Designing a minibinder against an HI0074 family nucleotidyltransferase subunit

The target is the HI0074 family nucleotidyltransferase substrate-binding subunit from uncultured Acidaminococcus sp.

Target sequence: MKDLDNNRLEPLKTAFHQSLTCMQAALSMPLDEDGIVCDALFHRFRLTFDLSEKLLKAILDYEGIEAASPRSAIREAWKLHLITDAEKWLDMQQKRNLTAHTYNESTAREIYRLVKEEYYSLLEELDQRME

Starting binder: QEELRELFRRYQEAFARLLAYLKSGEVSGEELIEMFRELMEVDNEFFSALKERQDERRRREAEQ

Folding the sequences together gives this model.
């Protein structure tokens, strides 16, 4: 059992870390007039977040903890001290979903600011705990 | 540039395949690594082109 769980945990940690690094690199690029840089960042943000969900679920499975929904997975991860701010993680999930839909320029700017100023550090904290 | 949009489309397709694989419920470490590597190849090509566009814009503005 532990060998099977460990077999997927390390690849997930690695992919999550690499995706987070790519996300940070996109945050370092100036925004452009046609919105391609912002779209590219949002794509990397969605991938990094989705990998974090799978990583957390894999850790919960390893611990024998069932979580039937994304919301319950965040709550259980918080109980295990894998994350420190469950409310911000839930907000991040909501914003991740907004980036997958059509949005106006002002919505894009607000989500970009949140990714840069708040969400990146939430994901980085998890990445550091995986070391 | 239309090249950038085409590269981004290819990245989106690779992302969709990886996400579908993750949703399958069981993740093999070898399969994840291979799919992620393939995604990163497309992503690197896209971001190289994006960086080049940004650098060209900076050069034009500096000549002003």
């Amino acid at each position: 059992m532990k060998d099977l769980d460990n077999n997927r945990l390390e690849p997930l940690k690695t992919a999550f870390h690499q995706s987070l690094t790519c996300m940070q690199a996109a945050l370092s690029m100036p925004l452009d007039e046609d919105g391609i840089v912002c779209d590219a960042l949002f794509h990397r943000f969605r991938l990094t977040f989705d990998l974090s969900e799978k990583l957390l679920k894999a850790i919960l499975d390893y611990e024998g903890i069932e979580a039937a929904s994304p919301r319950s997975a965040i709550r259980e991860a918080w109980k295990l001290h894998l994350i420190t701010d469950a409310e911000k993680w839930l907000d991040m999930q909501q914003k991740r979903n907004l980036t997958a839909h059509t949005y106006n320029e002002s919505t894009a700017r607000e989500i970009y600011r949140l990714v840069k100023e708040e969400y990146y550090s939430l994901l980085e904290e998890l990445d550091q705990r995986m070391e | 540039q239309e090249e950038l949009r085409e590269l981004f489309r290819r990245y989106q397709e690779a992302f969709a395949r990886l996400l579908a694989y993750l949703k399958s419920g069981e993740v093999s470490g070898e399969e994840l690594i291979e799919m992620f590597r393939e995604l990163m190849e497309v992503d690197n090509e896209f971001f190289s082109a994006l960086k080049e566009r940004q650098d060209e814009r900076r050069r034009r503005e500096a000549e002003q």

All structures and outcomes here are computed, and none has been measured in an experiment.

Problem: The first parent sequence is the starting binder. Its Leu39 rests against target Leu47, and its Met40 grazes target Cys22, both from the binder's second helix. Is L39S/M40A a candidate we would regret ordering?

Solution: Probably; predicted binding gets worse, so the parent stays. Neither small replacement keeps a steady contact, which likely leaves a hydrophobic patch less well covered.

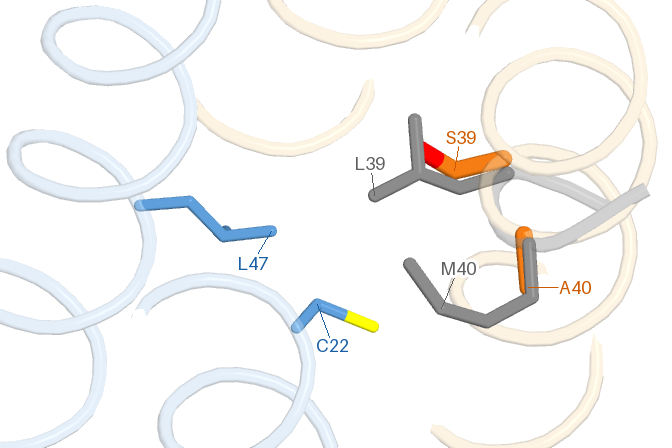
L39S/M40A near target Cys22 and Leu47, with old side chains in gray, new ones in orange and target residues in blue. These views use one predicted model apiece and draw its polar contacts as dashes; some don't hold up in repeat predictions, and the text doesn't count them.

Problem: Binder Lys23 brushes target Lys54, while binder Gly29 lies at the edge of target Asn7 and Pro11. How does binding shift, if at all, with K23E/G29D?

Solution: It is predicted to shift sharply downward, and the candidate is dropped. Glu23 forms no salt bridge with target Lys54, and Asp29 presses on target Pro11. A charge against that nonpolar ring may be costly.

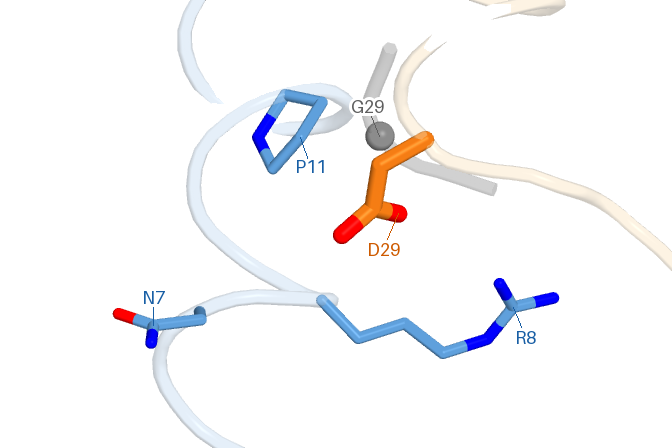
G29D beside target Asn7, Arg8 and Pro11.

Problem: Gly25, in the binder's loop, skims target Arg8, and binder Phe36 covers target Ala15, Gln18 and Ser19. Is G25W/F36S likely to hurt the interaction?

Solution: Yes, the model says so, and the parent stays. Trp25 reaches target Lys57, but Ser36 hardly meets the helix that the ring covered. The lost packing plausibly outweighs the gain.

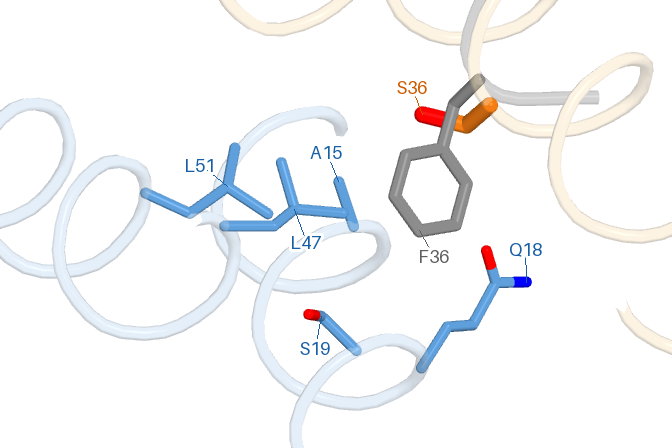
F36S facing target Ala15, Gln18 and Ser19.

Problem: Binder Leu39 meets target Leu47, and binder Leu50 sits against target Met29 and Val37. Would L39V/L50A bind any differently from the parent sequence?

Solution: Yes, more weakly in the prediction, so it is set aside. Val39 loses its contact and Ala50 only grazes its partners. Both side chains seem too short for these greasy surfaces.

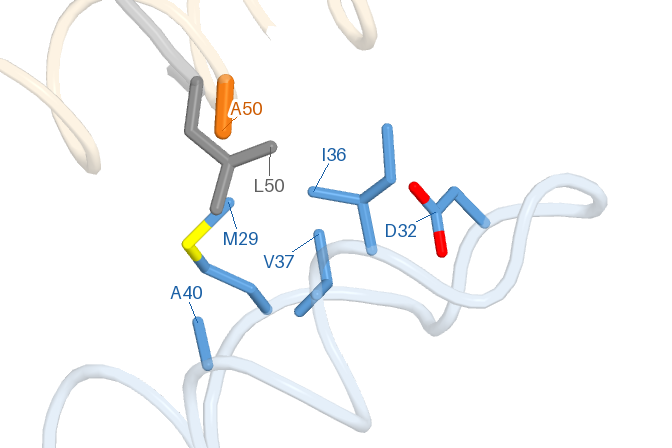
L50A near target Met29 and Val37.

Problem: Binder Gln54 lies against target Met29 and hydrogen-bonds to the backbone of target Pro30. Binder Glu61, further along the second helix, has no steady partner. How would you describe the impact of Q54N/E61R?

Solution: Positive, by prediction, and this candidate becomes the parent sequence. Asn54 hydrogen-bonds to target Asp32, and Arg61 forms a salt bridge with target Glu33. Both suit this acidic loop, though their contributions cannot be separated.

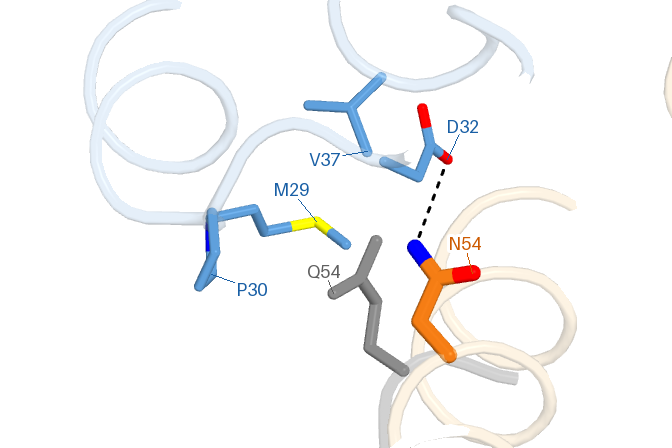
Q54N beside target Met29, Pro30 and Asp32.

Problem: Binder Tyr11 contacts target His43 and hydrogen-bonds to the backbone of target Ala40. Binder Phe47 spans target Ala26, Met29 and Arg44. Would we regret ordering Y11M/F47Q?

Solution: Not really; predicted binding is about unchanged, and the parent stays. Met11 keeps target His43, and Gln47 keeps only target Arg44. New packing elsewhere, including binder Phe46 on target Ala40, may offset the losses.

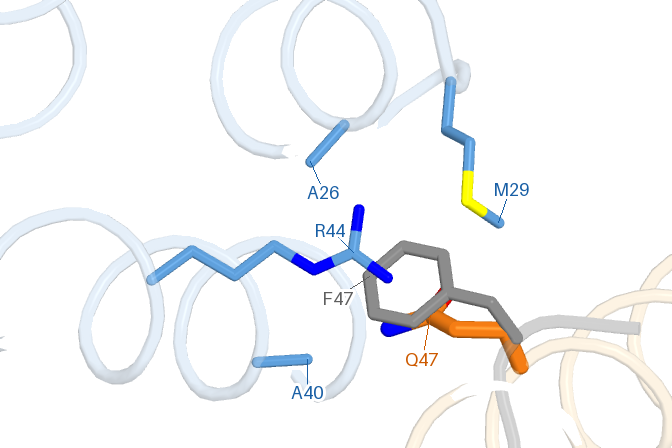
F47Q among target Ala26, Met29 and Arg44.

Problem: Binder Phe46 leans on target Ile36, next to binder Phe47 on target Ala26, Met29 and Arg44. Which way, if any, does F46L/F47M move binding?

Solution: Steeply downward, as modelled, so it is discarded. Leu46 loses target Ile36, while Met47 retains target Met29 and Arg44. Since the previous candidate tolerated losing the ring at 47, suspicion falls more on position 46.

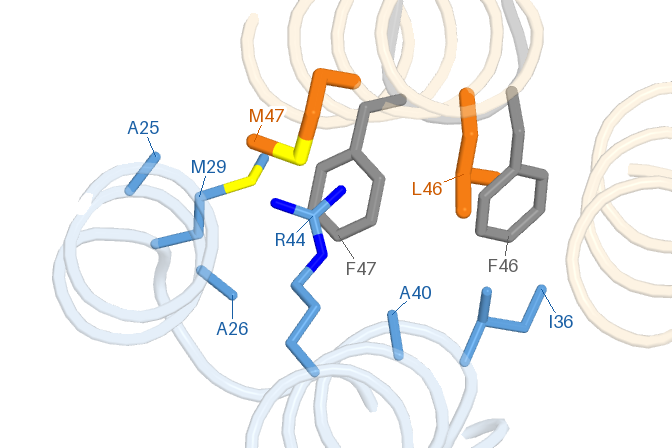
F46L/F47M near target Ala26, Met29, Ile36, Ala40 and Arg44.

Problem: Binder Tyr11 engages target Ala40 and His43. Binder Leu22 nestles against target Asp50, Leu51 and Lys54, with a backbone hydrogen bond to the lysine. Is Y11F/L22F likely to do harm?

Solution: Yes, weaker binding is expected, and the parent stays. Phe11 cannot hydrogen-bond to target Ala40, and Phe22 loses both target Asp50 and the backbone bond. Met11 also lacked the hydroxyl, so a poorly fitting ring at 22 seems the likelier cause.

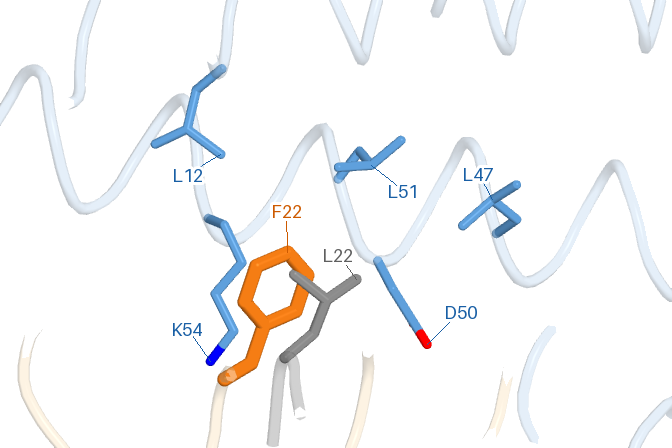
L22F against target Asp50, Leu51 and Lys54.

Problem: Binder Leu39 now only brushes target Leu47, and binder Arg57 makes a salt bridge with target Asp34. Would L39I/R57L bind differently from the parent sequence?

Solution: Yes, far more weakly by computation, and it is not kept. Ile39 makes the same faint contact, but Leu57 finds no partner. Losing a charge pair at the acidic loop is the most apparent explanation.

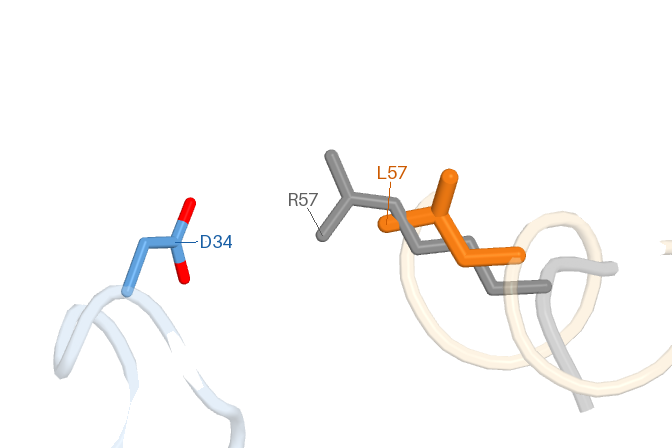
R57L near target Asp34.

Problem: Binder Gly29 lies lightly against target Asn7, Arg8 and Pro11, and binder Leu32 contacts target Pro11 and Leu12. What is the impact of G29A/L32I?

Solution: Strongly negative in the model, so the parent stays. Ala29 adds no firm contact, Ile32 loses target Leu12, and the binder's first helix loses contacts with target His43 and Leu47. Small changes here may alter how the whole binder sits.

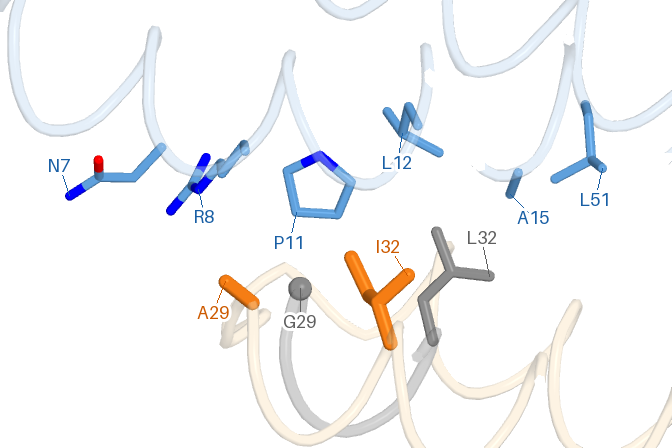
G29A/L32I near target Asn7, Arg8, Pro11 and Leu12.

Problem: Binder Lys51 grazes target Met29, and binder Asn54 hydrogen-bonds to target Asp32. Is K51L/N54E an order we would regret?

Solution: Probably; predicted binding gets much worse, and the candidate is dropped. Leu51 settles onto target Met29, but Glu54 puts a negative charge beside target Asp32. Repulsion likely replaces a helpful bond.

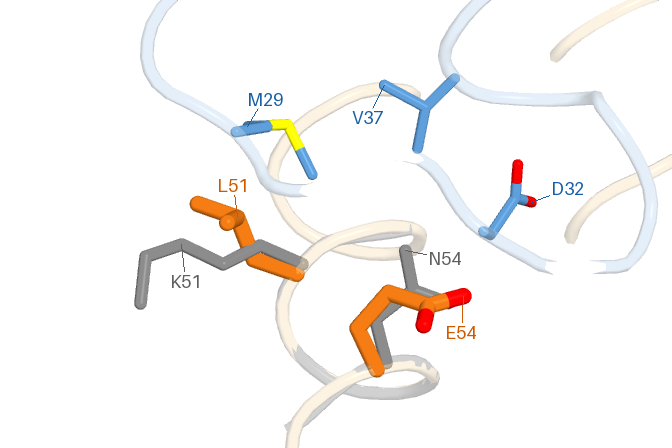
K51L/N54E near target Met29 and Asp32.

Problem: Val27, in the binder's loop, rests on target Lys54, while binder Lys51 skims target Met29. How does binding respond to V27W/K51M?

Solution: The predicted shift is downward, so the parent stays. Trp27 turns to target Arg8 and Leu12, and Met51 meets target Met29. However, the binder's first helix loses contacts with target His43 and Leu47, perhaps displaced by the bulky ring.

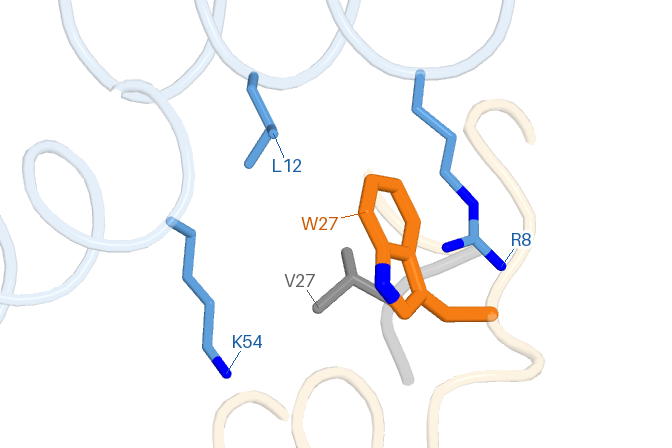
V27W among target Arg8, Leu12 and Lys54.

Problem: Binder Leu19 contacts target Leu47 and Asp50, and binder Arg53 forms salt bridges with target Asp32 and Asp34. Is L19R/R53L likely to hurt the interaction?

Solution: Yes, badly, according to the prediction, and it is discarded. Arg19 comes close to the like charge of target Arg96, while Leu53 gives up both salt bridges. Either could account for the drop.

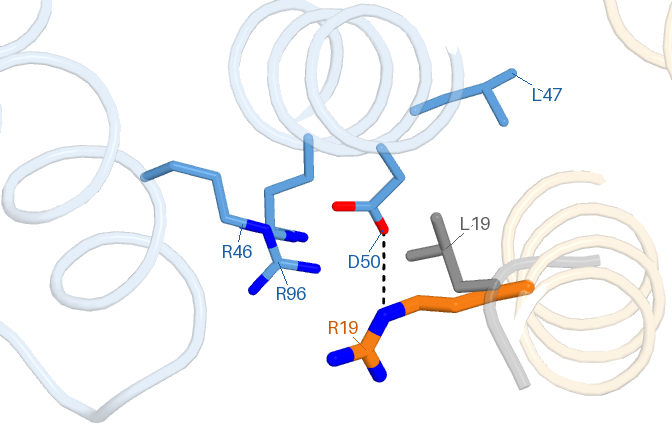
L19R near target Leu47, Asp50 and Arg96.

Problem: Binder Gly29 borders target Asn7, Arg8 and Pro11, and binder Arg58 brushes target Pro30. Would G29P/R58F bind any differently from the parent sequence?

Solution: Yes, it is expected to bind more weakly, and the parent stays. Pro29 lies against target Pro11, and Phe58 has no steady partner. Binder Leu19 loses target Leu47, but the contacts give no clear cause.

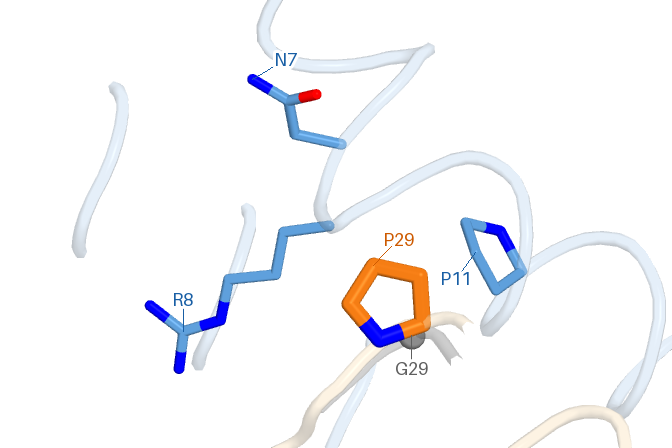
G29P beside target Asn7, Arg8 and Pro11.

Problem: Binder Gly29 just reaches target Asn7, Arg8 and Pro11, while binder Phe36 spans target Ala15, Gln18 and Ser19. How would you describe the effect of G29A/F36L?

Solution: Negative, as computed, so it is set aside. Ala29 meets target Pro11, and Leu36 no longer reaches target Ser19. Reduced coverage at 36 or crowding at 29 could be responsible.

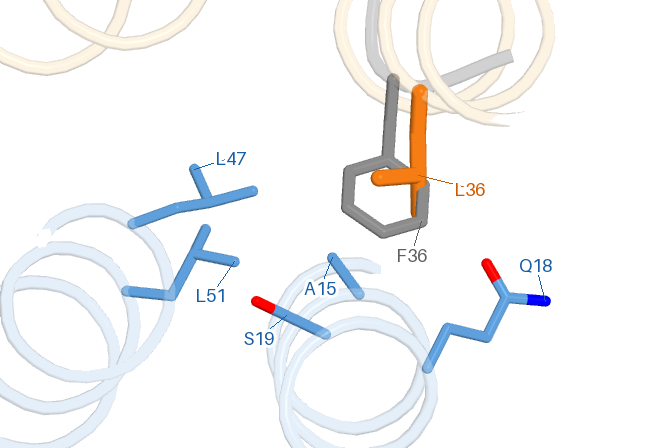
F36L facing target Ala15, Gln18 and Ser19.

Problem: Binder Gly25 now grazes target Lys54, and binder Phe46 rests on target Ile36. Would we regret ordering G25F/F46V?

Solution: Probably; predicted binding falls a long way, and the parent stays. Neither replacement holds a steady contact. The result again suggests that position 46 needs a large side chain, although losing the loop's flexible glycine may also matter.

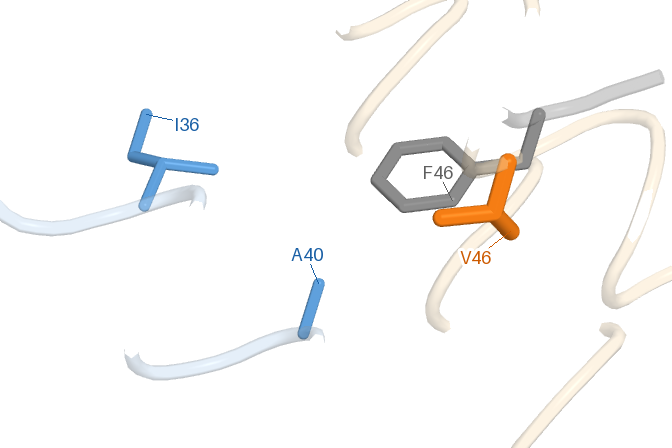
F46V near target Ile36 and Ala40.

Problem: On the binder's first helix, Gln12 brushes target His43, and Phe15 contacts target His43, Arg44 and Leu47. How does binding shift, if at all, with Q12L/F15Y?

Solution: Downward in the model, so it is not kept. Leu12 lies against target His43, and Tyr15 trades target Arg44 for a hydrogen bond to target Arg46. Binder Phe46 also loses target Ile36, which may cost more than the new contacts provide.

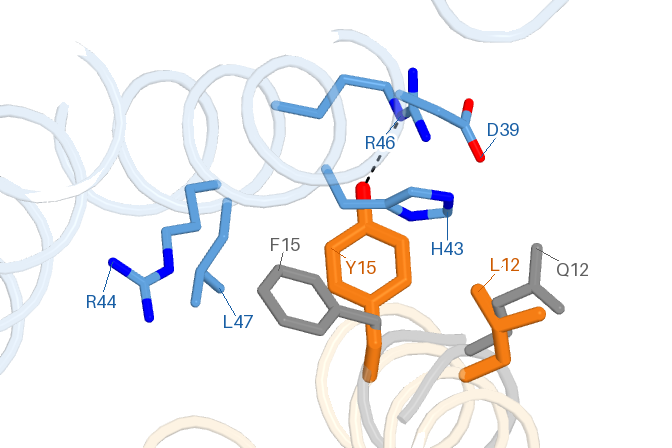
Q12L/F15Y near target His43, Arg44, Arg46 and Leu47.

Problem: Binder Gln12 makes only light contact with target His43, and binder Leu19 sits on target Leu47 and Asp50. Is Q12K/L19M likely to hurt the interaction?

Solution: No, it is predicted to help, and it becomes the parent sequence. Lys12 lies along target His43 and forms a salt bridge with target Asp39. Met19 keeps both of leucine's partners and adds target Arg46. Both may contribute, one through charge and the other through flexible, uncharged reach.

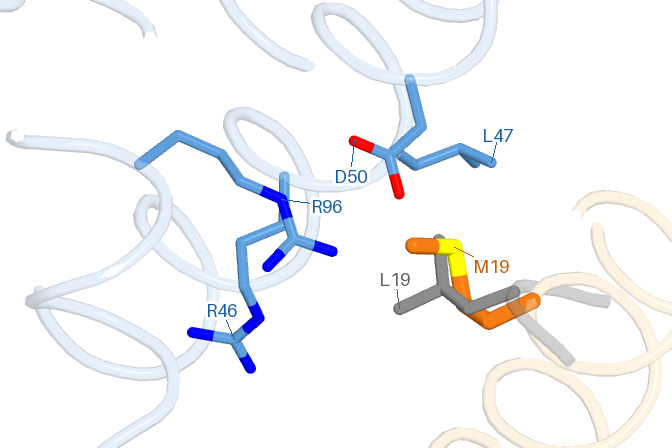
L19M among target Arg46, Leu47 and Asp50.

Problem: Binder Val27 rests on target Lys54, and binder Leu32 on target Pro11 and Leu12. Would V27L/L32F bind any differently from the parent sequence?

Solution: Yes, more weakly by prediction, so the parent stays. Phe32 adds target Ala15 and Leu51, but Leu27 loses its contact, and binder Lys12 loses its salt bridge. The extra bulk may nudge the binder out of position.

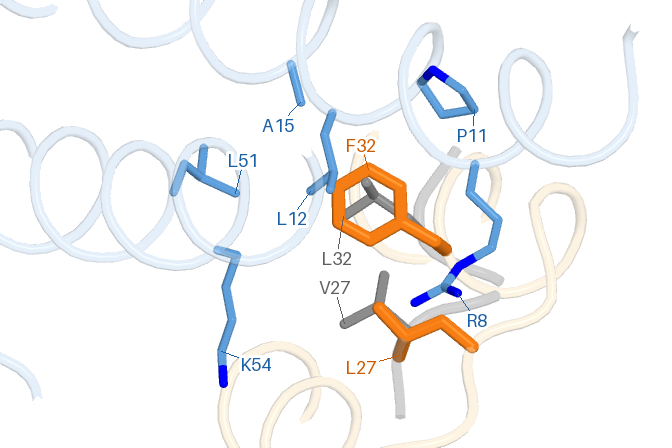
V27L/L32F near target Pro11, Leu12, Ala15, Leu51 and Lys54.

The best design carries Q12K/L19M/Q54N/E61R and is predicted to bind far better than the starting binder, with a confidently modelled interface.

Final binder: QEELRELFRRYKEAFARLMAYLKSGEVSGEELIEMFRELMEVDNEFFSALKERNDERRRRRAEQ

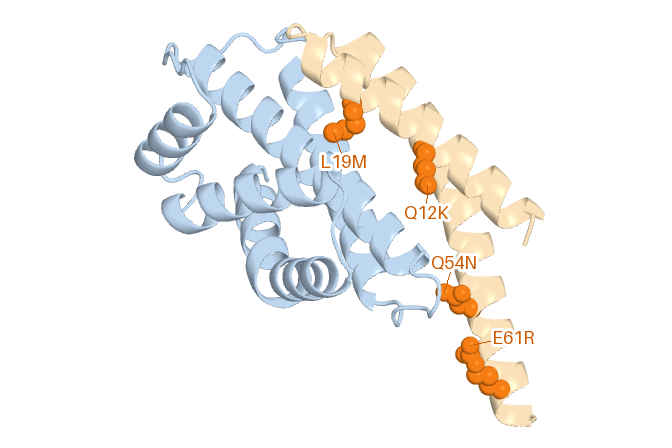
The final complex, with the target pale blue, the binder pale orange and the mutated side chains as orange spheres.

Because every candidate paired two mutations, preferences at single positions are inferences. The predictions favor a hydrophobic center, with binder Phe36 over target Ala15, Gln18 and Ser19, binder Phe46 and Leu50 around target Ile36, and binder Phe15, Met19 and Leu22 along the target helix from His43 to Lys54. Binder positions 11 and 47 appear more tolerant.

Around that center, they favor partners for the target's acidic residues: binder Lys12 for Asp39, and binder Arg53, Asn54, Arg57 and Arg61 for the loop of Asp32, Glu33 and Asp34. They disfavor shrinking the central side chains, removing the arginines at 53 and 57, or placing like charges near target Asp32 or Arg96. Near the binder's turn, they favor keeping Gly25, Val27, Gly29 and Leu32, since every candidate that changed one was predicted to bind less well, even when it gained contacts.